Biochemist: The target is the transcriptional regulator WalR from Micromonospora, possibly just one domain of it: MTLSQRPLDLPFTEFKLLVHLANRRGVPQSWQELLRTVWGTTDLLGGRDVVKSAIYRLRSRLASIPGGTNYLRTLRGVGYLMPDLPADQP

The starting binder is a nanobody: QVQLVESGGGLVQPGGSLRLSCAASGFTLTSYVMGWFRQDPGKEREFVAALNPSGLIRAYADSVKGRFTISRDNAKNTLYLQMNNPKPEDTAVYYCARGSDLLLDGLGRGVDYWGQGTQVTVSS

Modelled complex:
């Protein structure tokens, strides 16, 4: 029994962001696509920065678990993705 | 067919505790995002808690954080909501929800199946 099995609690927006990316592993998601699906809008002032900030916060929270720094990639000019990971991944 | 059946609701005093259960059939809980929502008559449903398919990632509404705990028993295919230190404002019908491929929002869009609901009443 280890502390690495403790649940990670996220704000609801970061939870939705993680779940969205995990359901589409290996497929890059643009910030516009994430804004639409996670925030439910295409018309938010500063929407690109809102998504970028949420990704940053989510990445920071994931860094607290083993291997968490490998869960999210930024593809410059394209968007964000969760890579396909070995078995046993969340 | 997919079914979600909530139970465990009732009358509880402030500072007490109550555990809600949601027995799922027709699918395996560990394959979906699962959640709890609640609704007062005449109001929109509001998000309470969610659990991702692995069971390692959770989310809570700010109003219940630190007091409610979402969990599940995979062998029983049952989702739980432990309600500690309930307050009168937690009075509502509580619904179990299965997330579709889309994300759950605060109004329950992205839910593909709902349970029938179980009433929780917190008295003073």
């Amino acid at each position: 029994m280890t502390l690495s099995q403790r649940p990670l609690d996220l704000p609801f927006t970061e939870f939705k962001l993680l779940v969205h990316l995990a359901n589409r592993r290996g497929v890059p998601q643009s910030w516009q696509e994430l804004l639409r699906t996670v925030w439910g809008t295409t018309d938010l002032l500063g929407g690109r920065d809102v998504v970028k900030s949420a990704i940053y916060r989510l990445r920071s929270r994931l860094a607290s678990i083993p291997g968490g720094t490998n869960y999210l990639r930024t593809l410059r000019g394209v968007g964000y993705l969760m890579p396909d990971l070995p078995a046993d991944q969340p | 067919q997919v079914q979600l059946v909530e139970s465990g609701g009732g009358l509880v005093q402030p500072g007490g505790s109550l555990r809600l259960s949601c027995a799922a059939s027709g699918f395996t809980l560990t394959s979906y995002v699962m959640g709890w929502f609640r609704q007062d008559p005449g109001k929109e449903r509001e998000f309470v808690a969610a659990l991702n398919p692995s069971g390692l990632i959770r989310a809570y509404a700010d109003s219940v954080k630190g007091r409610f705990t979402i969990s599940r028993d995979n062998a029983k295919n049952t989702l739980y909501l432990q309600m500690n230190n309930p307050k009168p404002e937690d009075t509502a019908v509580y619904y179990c929800a299965r997330g579709s491929d889309l994300l759950l929002d605060g109004l329950g869009r992205g839910v593909d199946y709902w349970g029938q609901g179980t009433q929780v009443t917190v008295s003073s």

Where does it sit?

Structural biologist: Against a helical surface bearing target F12, F15, K16, L18, V19 and N23, flanked by the P7 to L10 loop and R24. The nanobody, numbered sequentially, uses mainly CDR2, with help from CDR1, CDR3 and the framework. All structures and binding effects here are computed predictions, not measurements.

Biochemist: In CDR2, binder R58 packs against target P7, forms backbone hydrogen bonds with L8 and L10, and salt-bridges to D9. Does R58M improve binding?

Structural biologist: No, predicted binding is worse. Methionine keeps the backbone bonds and touches P7 and D9, but cannot pair with the aspartate's charge, which probably explains the loss.

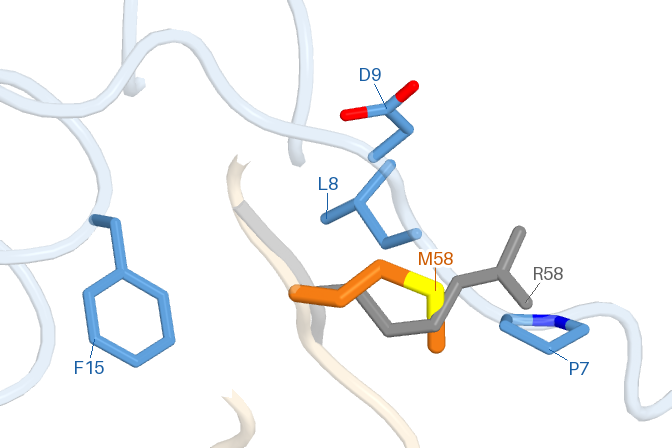
R58M near target P7, L8, D9 and F15, with the old side chain gray, the new one orange and target residues blue. Throughout, dashed lines are the polar contacts of just the one model drawn; the text goes by what most predictions agree on, which may be fewer bonds.

Biochemist: Binder D105, in CDR3, only grazes target F12 and K16. Does D105I leave binding intact?

Structural biologist: No, predicted binding is badly impaired, and no reliable pose emerges. Such light contacts don't explain that. The aspartate may shape the loop or complement the positive charge of K16.

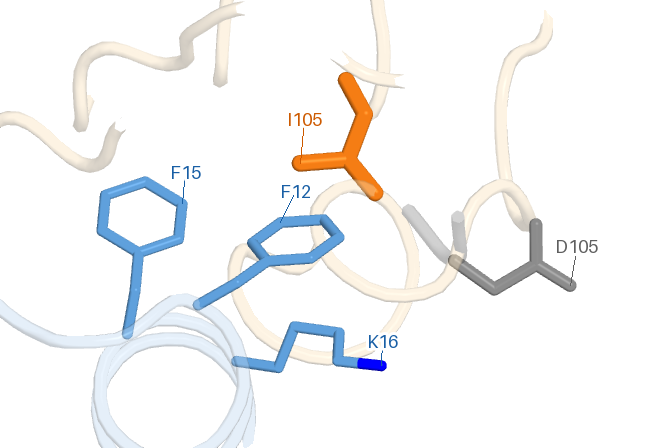
D105I laid onto the earlier design's pose, near target F12, F15 and K16.

Biochemist: Binder L56, in CDR2, makes a backbone hydrogen bond with target L8. Would L56M mature affinity?

Structural biologist: No, predicted affinity stays flat. The bond persists, presumably because it doesn't depend on the side chain.

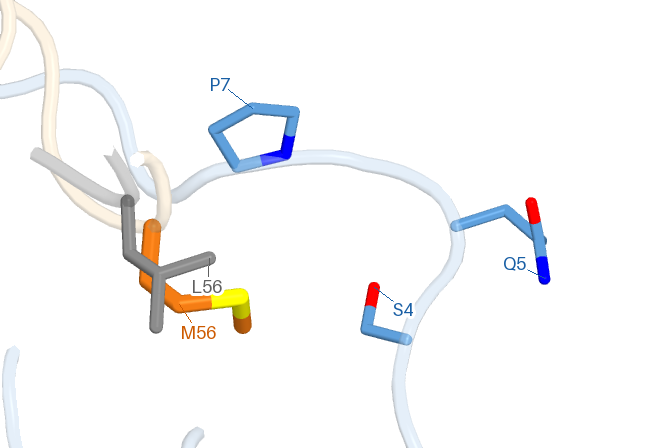
L56M near target S4, Q5 and P7.

Biochemist: How does L56V, at that same backbone contact, compare with the current lead?

Structural biologist: It probably matches it, by prediction. Valine keeps the L8 bond and adds packing against target Q5, apparently too peripheral to matter.

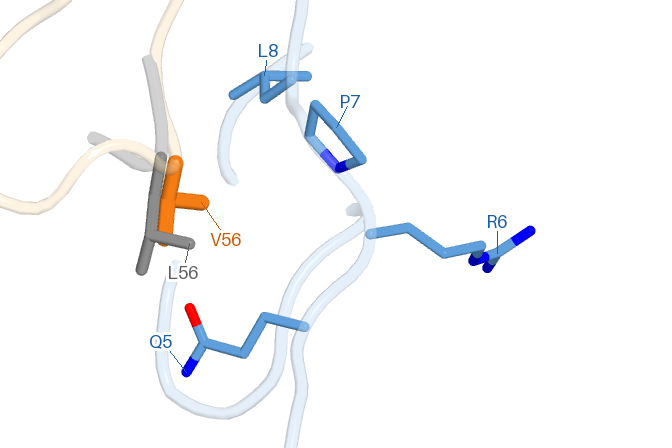
L56V near target Q5, R6, P7 and L8.

Biochemist: Binder A59, in CDR2, rests on target F12 and F15, while D105 skims F12 and K16. Is A59P/D105N an upgrade?

Structural biologist: No, a large predicted downgrade, without a dependable pose. Proline could distort the backbone beside R58, and asparagine removes the charge at 105. Either or both could be responsible.

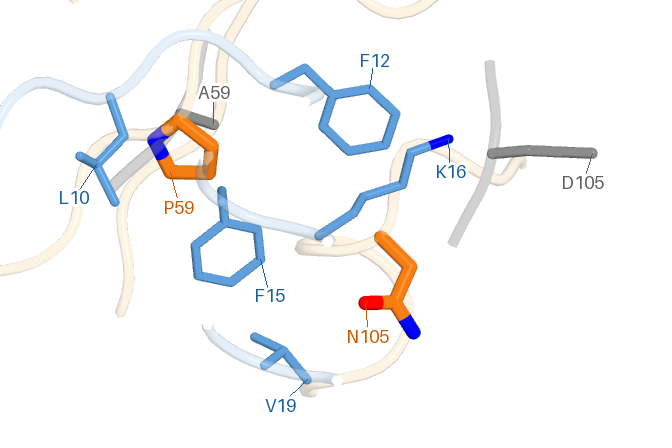
A59P/D105N near target L10, F12, F15, K16 and V19.

Biochemist: Binder I57, in CDR2, packs against target L8, L10, F15 and L18. D101, in CDR3, has a backbone hydrogen bond to N23 and a salt bridge to R24. Does I57L/D101N bind better?

Structural biologist: No, predicted binding is about the same. Leucine trades L10 for P90, N101 makes no lasting contact, and binder V33 loses target V19. The salt bridge may be dispensable, unless the leucine compensates.

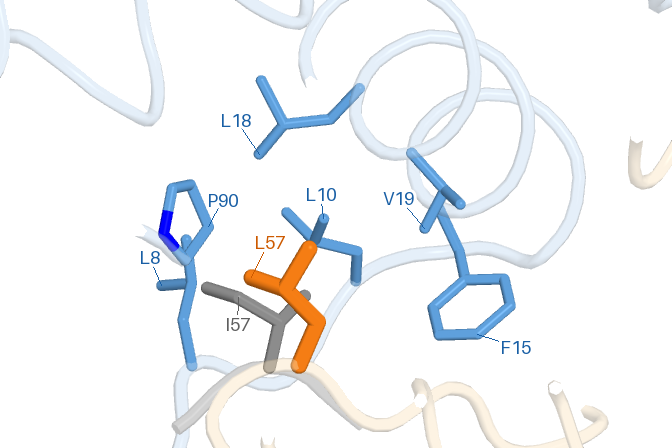
I57L near target L8, L10, F15, L18, V19 and P90.

Biochemist: Binder S54, in CDR2, brushes target P90, and L56 has its backbone bond to L8. Does S54T/L56M preserve binding?

Structural biologist: Yes, it is essentially untouched in the predictions. Threonine packs against P90 and M56 keeps the bond. The added methyl group seems to count for little.

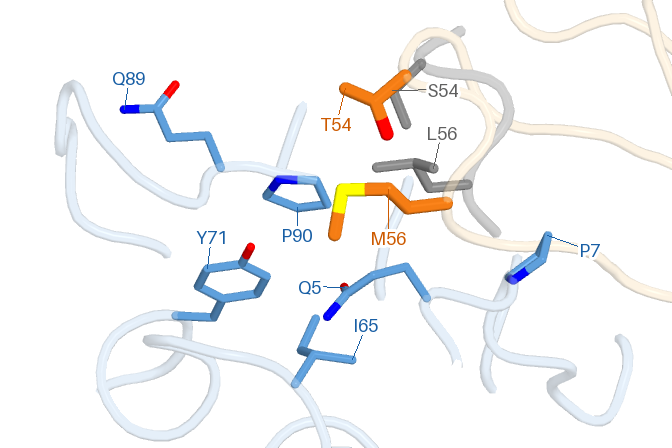
S54T/L56M near target Q5, P7, I65, Y71, Q89 and P90.

Biochemist: Back to binder D105 and its light contact with target F12 and K16. Would D105M mature affinity?

Structural biologist: No, predicted affinity erodes sharply, and the pose is again uncertain. Flexible methionine does no better than branched isoleucine, suggesting that the problem is losing the aspartate.

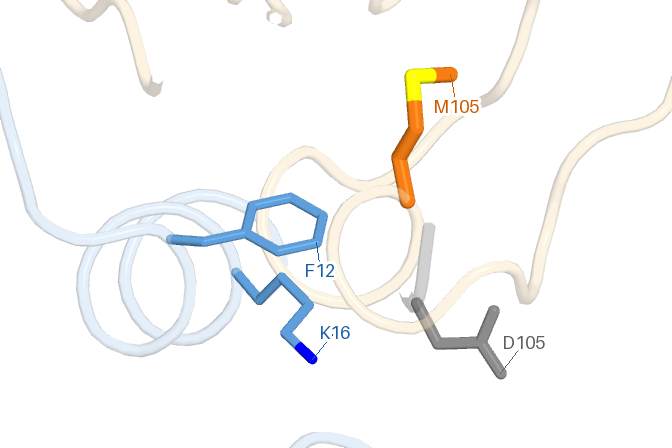
D105M laid onto the earlier design's pose, near target F12 and K16.

Biochemist: Binder D101 engages target N23 and R24, while L104, also in CDR3, just reaches F12 and K16. How does D101N/L104A compare with the current lead?

Structural biologist: It is predicted to roughly match it. Neither new residue holds a steady contact, and the pose shifts. This again suggests the R24 salt bridge is optional. None of these mutations is kept, so the starting design still leads.

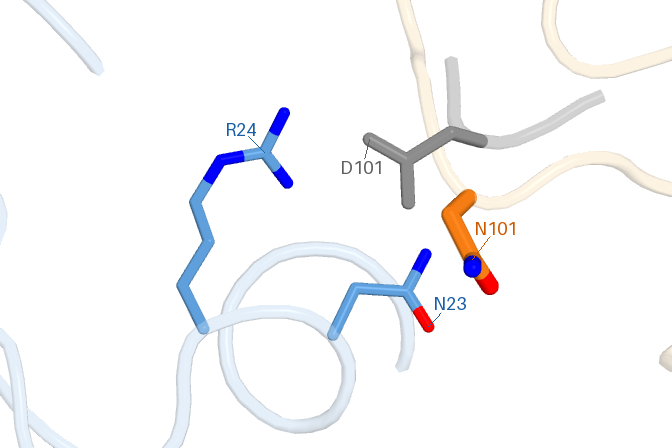
D101N near target N23 and R24.

Biochemist: Binder I57 sits against target L8, L10, F15 and L18. Is I57F an upgrade?

Structural biologist: Yes, a predicted upgrade, and it becomes the current lead. Phenylalanine keeps those contacts and also reaches L62, I65, Y71 and P90. The ring appears to fill a hydrophobic pocket that isoleucine only partly occupies.

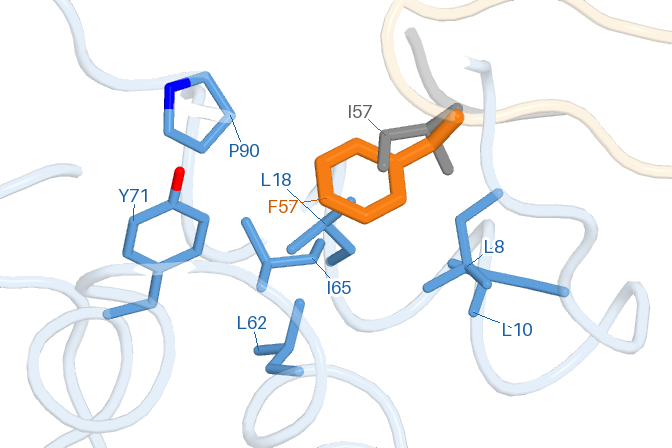
I57F among target L8, L10, L18, L62, I65, Y71 and P90.

Biochemist: Binder F57 now occupies that pocket, and L102, in CDR3, lightly touches target N23 and R24. Does F57D/L102I bind better?

Structural biologist: No, predicted binding is far worse. The nanobody adopts a different pose, with D57 touching target F12 and salt-bridging to K16, and I102 against R61. Burying a charge in the pocket would be costly, so I suspect the aspartate, though the mutations aren't separated.

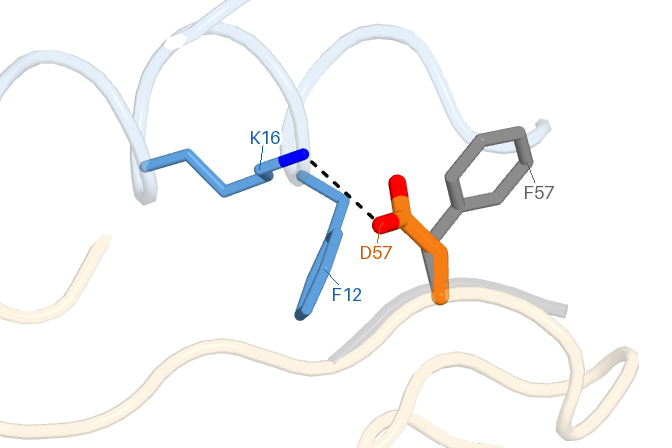
F57D near target F12 and K16, with the old binder laid onto the new pose.

Biochemist: Binder R58 lies along target P7 to L10, paired with D9. Does R58F leave binding intact?

Structural biologist: No, predicted binding is severely impaired. The P7 contact and backbone bonds survive, but the D9 salt bridge goes, as with methionine, so the charge probably matters. Binder D101 gains a hydrogen bond to N23 and recovers the R24 salt bridge, which the current lead lacks, without rescuing the design.

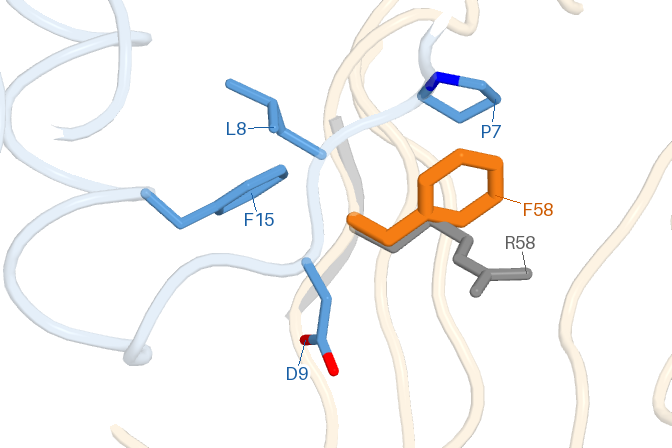
R58F near target P7, L8, D9 and F15.

Biochemist: Binder F57 spans the pocket from target L8 to Y71. Would F57M mature affinity?

Structural biologist: No, predicted affinity falls steeply. Methionine retains L8, L10, F15, L18 and P90 but misses L62, I65 and Y71, while binder R58 adds packing on D9. Hydrophobicity alone seems insufficient without the ring's breadth.

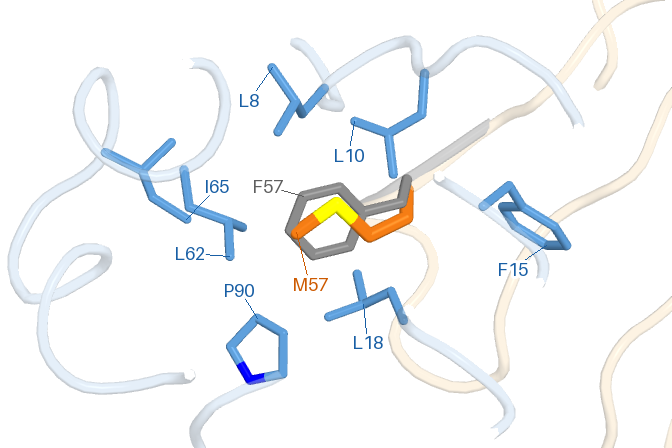
F57M among target L8, L10, F15, L18, L62, I65 and P90.

Biochemist: Binder S100, in CDR3, has no stable target contact. How does S100D compare with the current lead?

Structural biologist: They are about level in the predictions, so it isn't kept. D100 grazes target V19 and N23, and neighbouring D101 packs on N23 and pairs with R24. This polar edge seems to offer little.

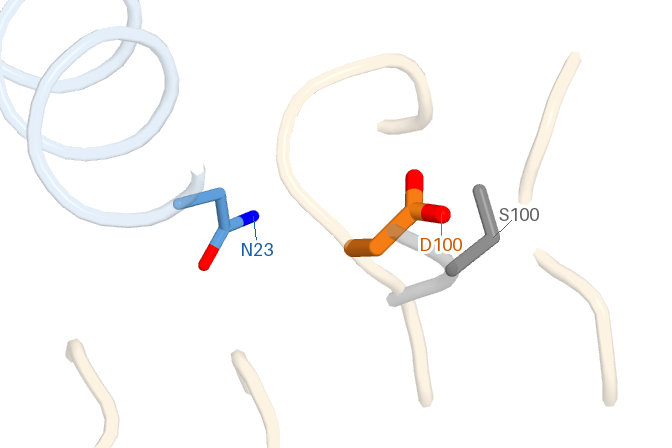
S100D near target N23.

Biochemist: Binder N52, in CDR2, packs against target F15. Is N52I an upgrade?

Structural biologist: No, a predicted downgrade. Isoleucine adds L18 and P90, and binder D101 pairs with R24, but F57 loses F15 and Y71. The branched side chain may nudge the ring out of its best position.

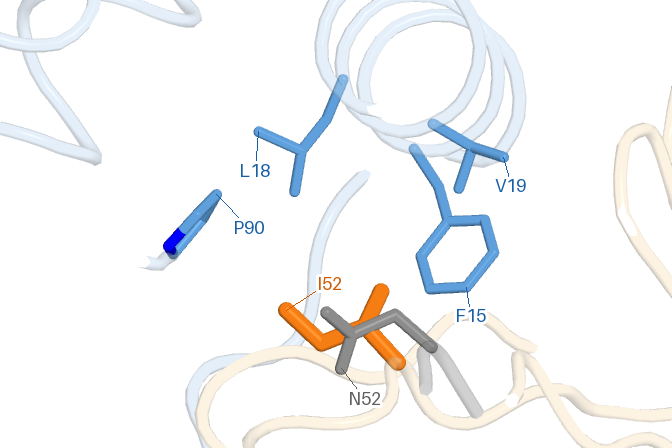
N52I near target F15, L18, V19 and P90.

Biochemist: With binder N52 against target F15 and L56 backbone-bonded to L8, does N52Y/L56M bind better?

Structural biologist: Yes, predicted binding goes up, making this the current lead. Tyrosine covers F15, L18, V19 and P90, M56 keeps its bond and reaches I65, and binder D101 pairs with R24. Unlike with isoleucine at 52, F57 stays on F15, so the flat tyrosine ring may extend the packing with less disruption. L56M made little difference earlier, which points to tyrosine, but N52Y never appears alone and methionine could contribute here.

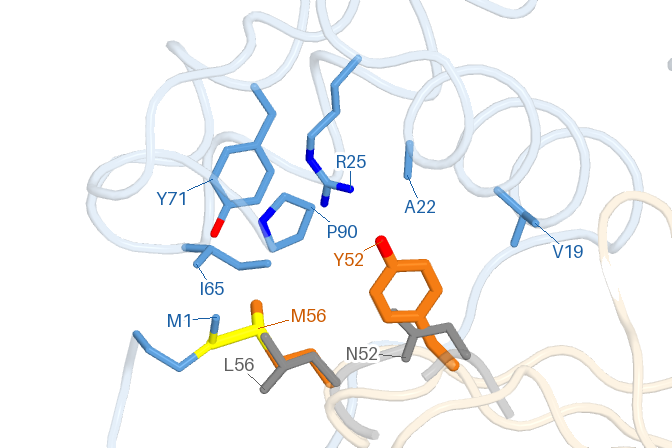
N52Y/L56M near target M1, V19, A22, R25, I65, Y71 and P90.

Biochemist: Which design comes out best overall?

Structural biologist: The one carrying N52Y/L56M/I57F, predicted to be far better than the start, with a confidently modelled interface. Its sequence is: QVQLVESGGGLVQPGGSLRLSCAASGFTLTSYVMGWFRQDPGKEREFVAALYPSGMFRAYADSVKGRFTISRDNAKNTLYLQMNNPKPEDTAVYYCARGSDLLLDGLGRGVDYWGQGTQVTVSS

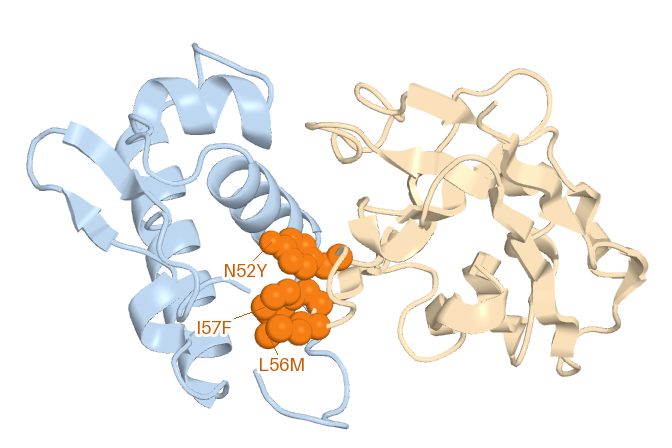
The whole final complex, with the target pale blue, the binder pale orange and side chains that differ from the start as orange spheres.

Biochemist: So what does this target want from a binder?

Structural biologist: The predictions favor an aromatic CDR2 set against its hydrophobic face. Binder position 57 wants phenylalanine in the pocket lined by target L8, L10, F15, L18, L62, I65 and P90. Tyrosine at 52, seen together with M56, covers the adjoining surface out to V19. Binder V33, F47, A50 and A59 complete the packing around target F12, F15 and V19.

They also favor arginine at binder 58 opposite target D9, backbone hydrogen bonds from 56 and 58 to the target loop, and aspartate at 105, although its role is unexplained. Position 56 accepts leucine, methionine or valine, and changes at 54, 100, 101 and 104 appear to matter little.

The things to avoid are hydrophobic replacements for R58 or D105, methionine or probably a charge at 57, and isoleucine at 52. Proline at 59 is suspect, but appears only alongside D105N.